Biochemist: What surface of the target does this nanobody cover?

Structural biologist: A largely helical face of a Bradyrhizobium tetratricopeptide repeat-containing protein, mixing acidic and hydrophobic side chains. Structures and binding outcomes alike are computed, not measured.

Biochemist: Here are the sequences, each numbered sequentially.

Target: MTSTNLKTRDTETVTNIEKDLVAARRDGRFEDALHHLDEIFVFHKHTESALIRARCAVLLAAPELQEAA

Starting nanobody: QVQLQESGGGLVQAGGSLRLSCAASERLSGFNRFGWFRQAPGREREFLAQILWRYGFTYYAESVKDRTTISRDNAKNTVYLEMNNLNADDTGIYFCAARRISSTELFGGFDYWGQGTQVTVSS

Predicted starting complex, target first:
Amino acid sequence: MTSTNLKTRDTETVTNIEKDLVAARRDGRFEDALHHLDEIFVFHKHTESALIRARCAVLLAAPELQEAA
Amino acid sequence: QVQLQESGGGLVQAGGSLRLSCAASERLSGFNRFGWFRQAPGREREFLAQILWRYGFTYYAESVKDRTTISRDNAKNTVYLEMNNLNADDTGIYFCAARRISSTELFGGFDYWGQGTQVTVSS
Repeated sequence: MTSTNLKTRDTETVTNIEKDLVAARRDGRFEDALHHLDEIFVFHKHTESALIRARCAVLLAAPELQEAA
Repeated sequence: QVQLQESGGGLVQAGGSLRLSCAASERLSGFNRFGWFRQAPGREREFLAQILWRYGFTYYAESVKDRTTISRDNAKNTVYLEMNNLNADDTGIYFCAARRISSTELFGGFDYWGQGTQVTVSS
């Protein structure tokens, strides 16, 4: 059975970045949150998955970004 | 204030390999991504590779991805570039770059640059 998950690694990476972003916002670590948004931006730019790209776009458009800027 | 120092350049024969190092004057954990660029005489600076420090995600320029590796050594505060199967078109100055985000540069490119190291490929 070919259970090779070439896109699973990318999904796990985005999920881990999002977890770190949520934690940074919750903890008031806003500079860290900006770093994680930049990491999401890089992933949004390079991913070949339309689903992951849409997920990243939602995170980048969130109103919370305006406070950090 | 932040200094990046490339090393490992020099003369290399065609078909050979190079391994460049980039040492930072501050802890790399203060930056979220690192990259390598090069510039041949009379040409525009060319992106080669980047790495997301915390997650290890790497991205390569299509033209070099089959023979290039970017990596990091957290303990030595160093980023590396390995490139195999060199040819004359690989001759140029190779630059290390780092990204530290600020409120005025959200989603920007790289902010800090090394002085470069010359790589010359001869036959």

In the nanobody's CDR2, Leu52 rests on target Glu39 and Val42, and Phe57 on target Phe43. CDR3's Arg99 forms a salt bridge with target Asp38. Would L52I, F57V and R99K together be a gain or a loss for binding?

Structural biologist: A predicted loss, with no reliable pose. Valine and lysine may lack the reach, but the mutations can't be judged separately.

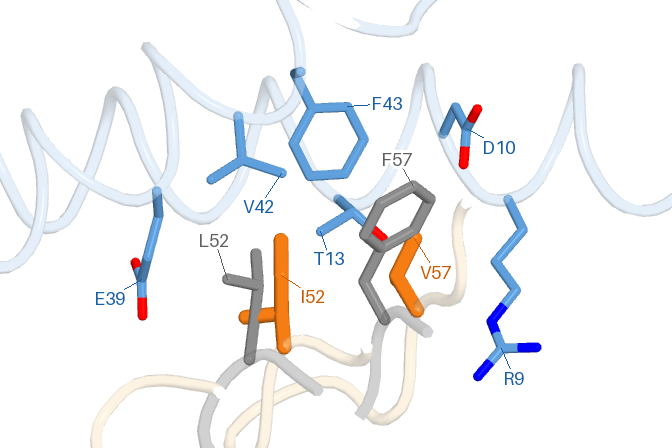
L52I and F57V near target Glu39, Val42 and Phe43, with old side chains gray, new ones orange and target residues blue. Dashes in these pictures mark polar contacts in a single prediction; some don't hold up in repeat predictions, and the text doesn't count them.

Biochemist: Our Gly30 grazes target His35, and our Gln50 hydrogen-bonds to target His46. Good or bad for binding: G30T with Q50L?

Structural biologist: Bad, by prediction, and the placement becomes uncertain. Leucine cannot make that hydrogen bond, which may contribute.

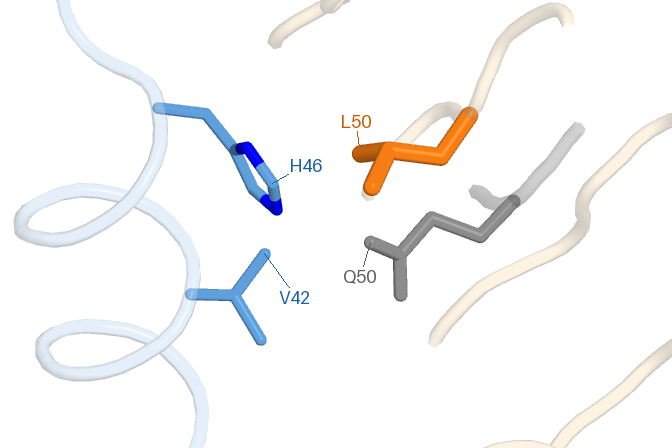
Q50L beside target Val42 and His46.

Biochemist: Our Ile101 lies against target Leu34, His35 and Asp38. Suppose someone swaps in I101L, plus L52F and F57L at those CDR2 contacts. An upgrade?

Structural biologist: No, an expected downgrade, without a trustworthy pose. All three stay hydrophobic, so shape may matter.

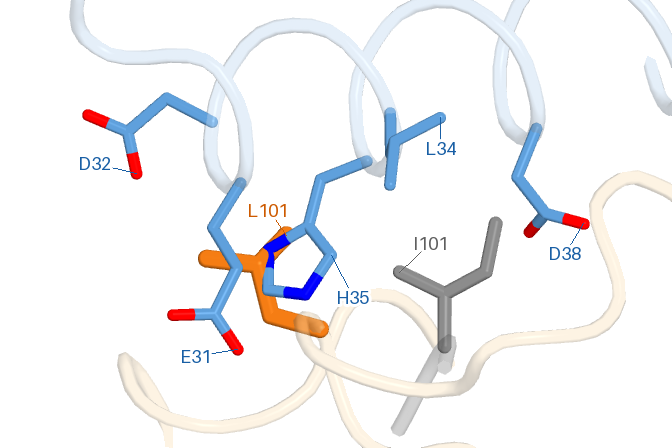
I101L laid onto the earlier pose, near target Leu34, His35 and Asp38.

Biochemist: CDR1's Asn32 hydrogen-bonds to target Asp38 and the His35 backbone, and touches Glu39. Tell me whether N32K binds better or worse than the parent sequence.

Structural biologist: Worse in the model, which finds no convincing arrangement. Despite the acidic neighbors, lysine may be too long here.

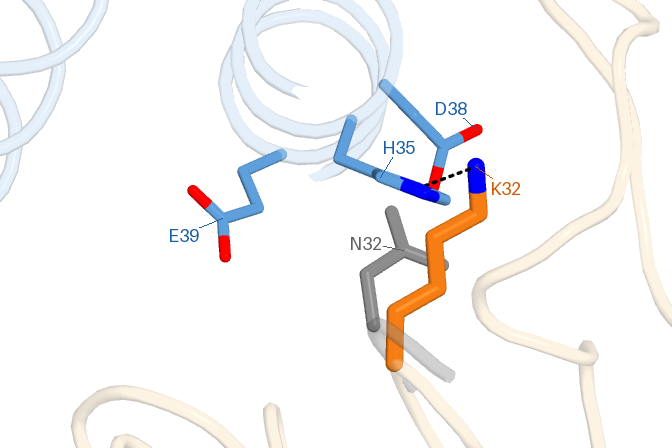
N32K near target His35, Asp38 and Glu39.

Biochemist: Consider R33V. Our Arg33 pairs with target Asp38 and leans on Val42. Does it raise, lower or preserve binding?

Structural biologist: It lowers predicted binding, leaving the pose unresolved. Valine offers the carboxylate no polar partner, the likely cost.

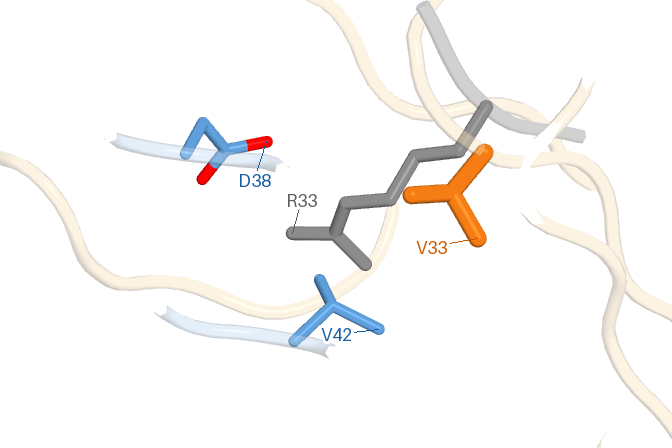
R33V beside target Asp38 and Val42.

Biochemist: Our Tyr55 touches target Asn16, Ile17 and Glu39, and hydrogen-bonds to Asp20 and His36. Would Y55N, with R33N and F57L, be a gain or a loss?

Structural biologist: Neither, as computed, so the parent sequence stays. Asn55 touches target Glu39, Leu57 brushes Thr13, and Asn33 hydrogen-bonds to Asp38. In this combination, a neutral donor apparently serves at 33.

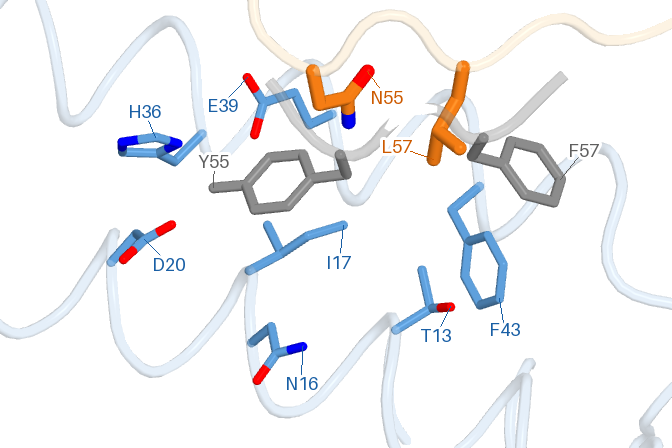
Y55N and F57L near target Thr13, Asp20, Glu39 and Phe43.

Biochemist: Our Phe34 has no steady contact, Phe57 still meets target Phe43, and Leu106 skims target Leu34. Good or bad: F34M, F57Y and L106P?

Structural biologist: Good, a large predicted improvement, and this becomes the parent sequence. Tyr57 packs against target Arg9, Asp10, Thr13 and Phe43 and hydrogen-bonds to Asp10. Our Gly108 backbone now bonds to target Asp38. The added hydroxyl plausibly helps, though Met34 and Pro106, without steady contacts, could act through loop shape.

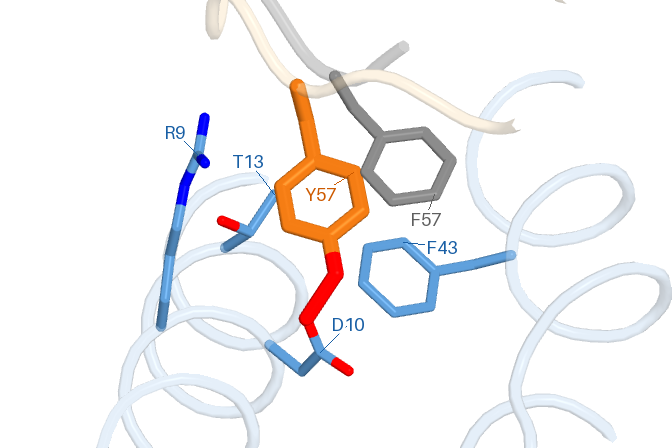
F57Y among target Arg9, Asp10, Thr13 and Phe43.

Biochemist: Suppose G108T replaces that glycine bonded to target Asp38. Is that an upgrade?

Structural biologist: No, a steep predicted downgrade, with no dependable pose. A branched side chain may crowd the site or distort the backbone.

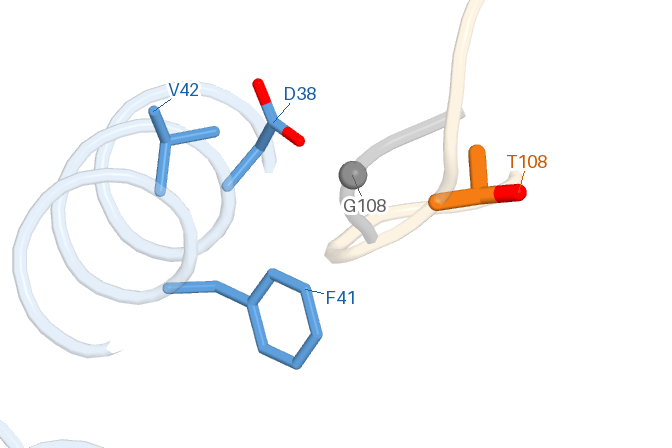
G108T laid onto the earlier pose, near target Asp38, Phe41 and Val42.

Biochemist: Our Asn32 now rests on target His35, and our Phe107 on Leu37, Asp38 and Phe41. Do N32S and F107P leave binding better or worse?

Structural biologist: Better, the model says, and both carry forward. Pro107 keeps those contacts and adds target Leu34, while Ser32 only grazes His35 and Asp38. Our Gln50 and Leu52 gain packing on target Val42, and Tyr57 bonds to Thr13, though Tyr55 loses Asp20. A compact, rigid proline may suit this hydrophobic patch, but serine could share the credit.

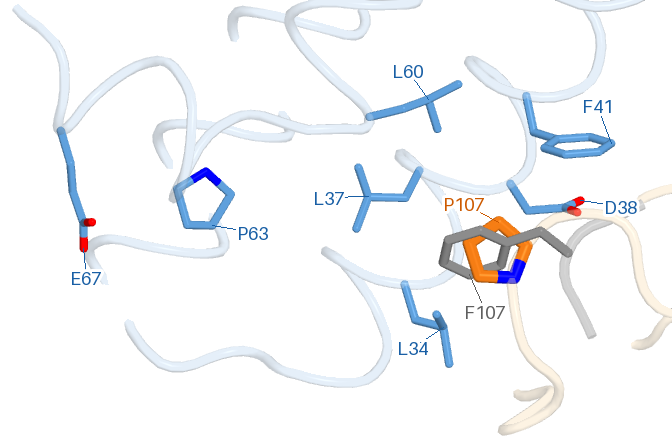
F107P near target Leu34, Leu37, Asp38 and Phe41.

Biochemist: Consider R99Y, S102A and G108S. Our Arg99 and Gly108 hold target Asp38, and Ser102 brushes target Glu31. Is binding raised, lowered or preserved?

Structural biologist: Sharply lowered in the prediction. The nanobody shifts: Tyr99 merely packs against target Asp38, Ser108 barely reaches Phe41, and Ala102 has no steady partner. Losing both the salt bridge and the backbone bond probably hurts.

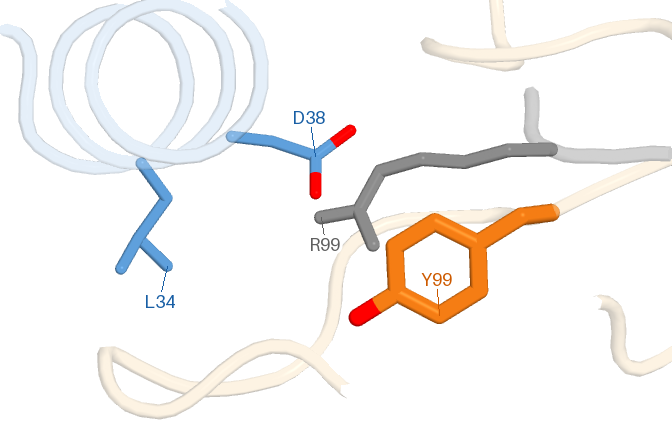
R99Y beside target Leu34 and Asp38.

Biochemist: Our Gln50 meets target Val42 and His46, Arg99 pairs with Asp38, and Thr104 skims Leu34. Would Q50M, R99K and T104W be a gain or a loss?

Structural biologist: A large computed loss, with a shifted pose. Met50 keeps target Val42 but drops the His46 bond, and Lys99 hardly touches Asp38. Trp104 settles on target Leu37 and Asp38 while our Pro107 loses Leu34 and Leu37, suggesting competition for that patch.

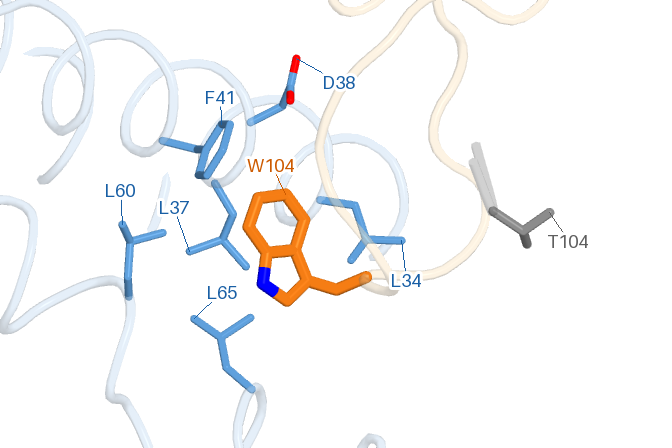
T104W near target Leu34, Leu37 and Asp38, with the old binder laid onto the new pose.

Biochemist: Good or bad: G108R, at our backbone contact with target Asp38?

Structural biologist: Very bad, by prediction, with no credible pose. Even a complementary charge doesn't help, so the site probably needs glycine's smallness or flexibility.

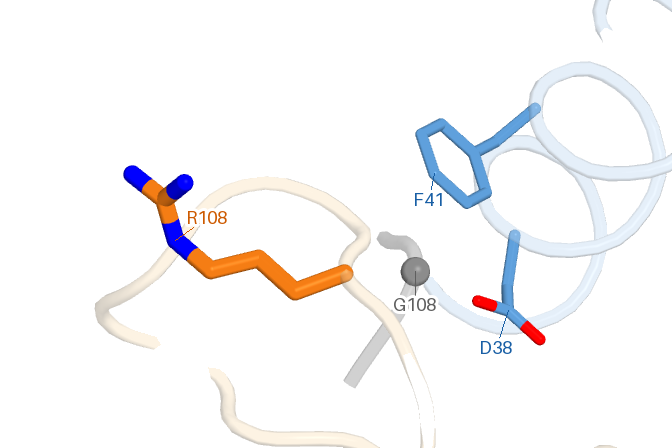
G108R beside target Asp38 and Phe41.

Biochemist: Our Ser32 grazes target His35 and Asp38, Tyr57 spans Arg9, Thr13 and Phe43, and Gly108 bonds to Asp38. Would S32P, Y57W and G108S be an upgrade?

Structural biologist: No, a major expected downgrade, and the docking is uncertain. Replacing glycine might suffice, so this says little about proline or tryptophan.

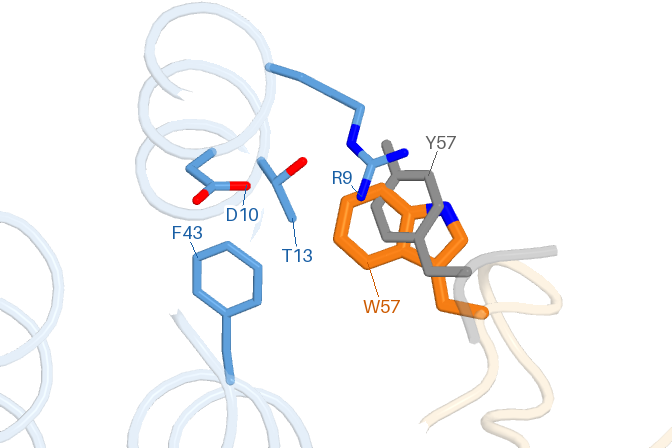
Y57W near target Arg9, Thr13 and Phe43.

Biochemist: Our Tyr55 now lies on target Thr13. Is Y55H better or worse than the parent sequence?

Structural biologist: Neither; modelled binding looks about equal, and tyrosine stays. His55 hydrogen-bonds to target Glu39, perhaps trading one modest contact for another.

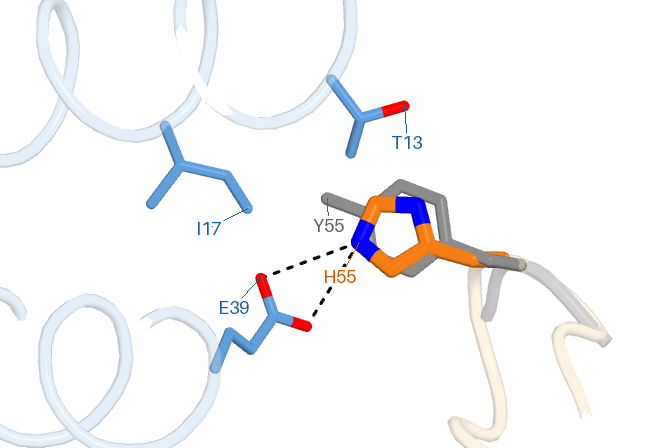
Y55H near target Thr13, Ile17 and Glu39.

Biochemist: Consider R99Q and P107R, replacing our salt bridge to target Asp38 and our packing on Leu34, Leu37 and Phe41. What happens to binding?

Structural biologist: It falls heavily in the model, and no clear pose emerges. This mutant removes a charge from beside the acid and puts one on a hydrophobic patch; either could be costly.

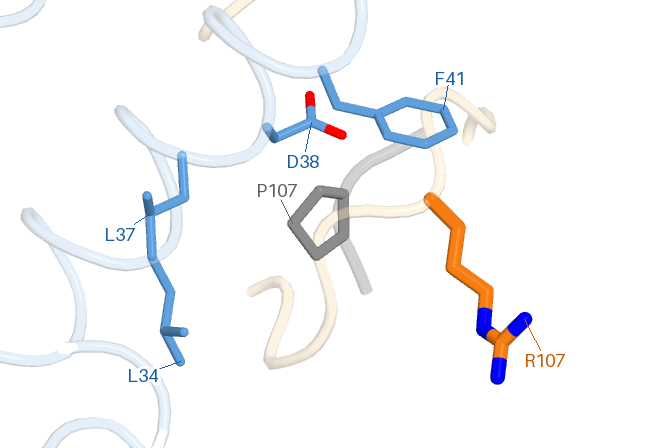
P107R near target Leu34, Leu37, Asp38 and Phe41.

Biochemist: CDR1's Leu28 makes no steady contact. Would L28T be a gain or a loss?

Structural biologist: A predicted gain, and it is kept. Thr28 makes no steady contact either. Our Ile101 gains packing on target His35, but the contacts don't really explain the improvement.

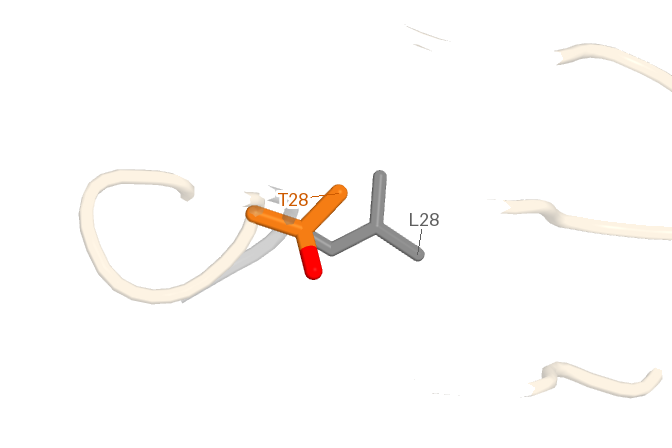
L28T, with no target residue close enough to be drawn.

Biochemist: Which design comes out best overall?

Structural biologist: That last mutant, carrying L28T, N32S, F34M, F57Y, L106P and F107P. It is predicted to bind far better than the start, with a confidently modelled interface.

Final nanobody: QVQLQESGGGLVQAGGSLRLSCAASERTSGFSRMGWFRQAPGREREFLAQILWRYGYTYYAESVKDRTTISRDNAKNTVYLEMNNLNADDTGIYFCAARRISSTEPPGGFDYWGQGTQVTVSS

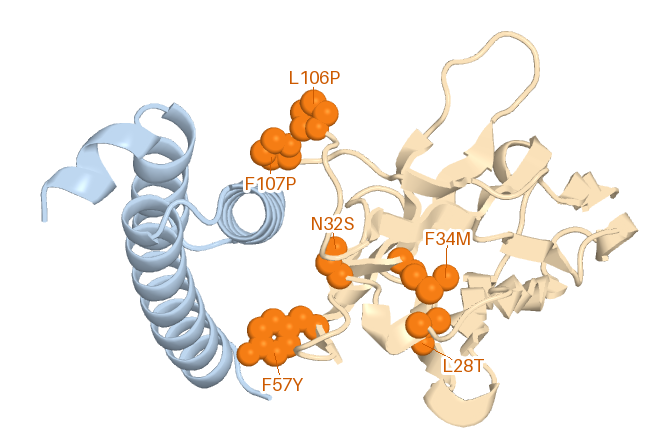
The final complex, with the target pale blue, the binder pale orange and side chains that differ from the start as orange spheres.

Biochemist: So what does this target want from a binder?

Structural biologist: The predictions favor surrounding target Asp38 with polar partners: our Arg99, the Gly108 backbone, and Arg33, where asparagine is tolerated in one combination. They favor compact Pro107 on target Leu34, Leu37 and Phe41, and Ile101 on His35. In CDR2, Tyr57 offers a ring to target Phe43 and a hydrogen bond to Thr13, Leu52 covers Val42 and Phe43, and Gln50 bonds to His46. Our Tyr59 and framework Phe47 also pack on target His46, and framework Lys65 pairs with Glu48, though no mutant probes those three.

Position 55 looks forgiving, and threonine is preferred to leucine at 28. The predictions argue against replacing Gly108, or putting lysine at 32 or valine at 33. Mutants replacing Arg99 or Gln50 also fare worse, though always alongside other mutations.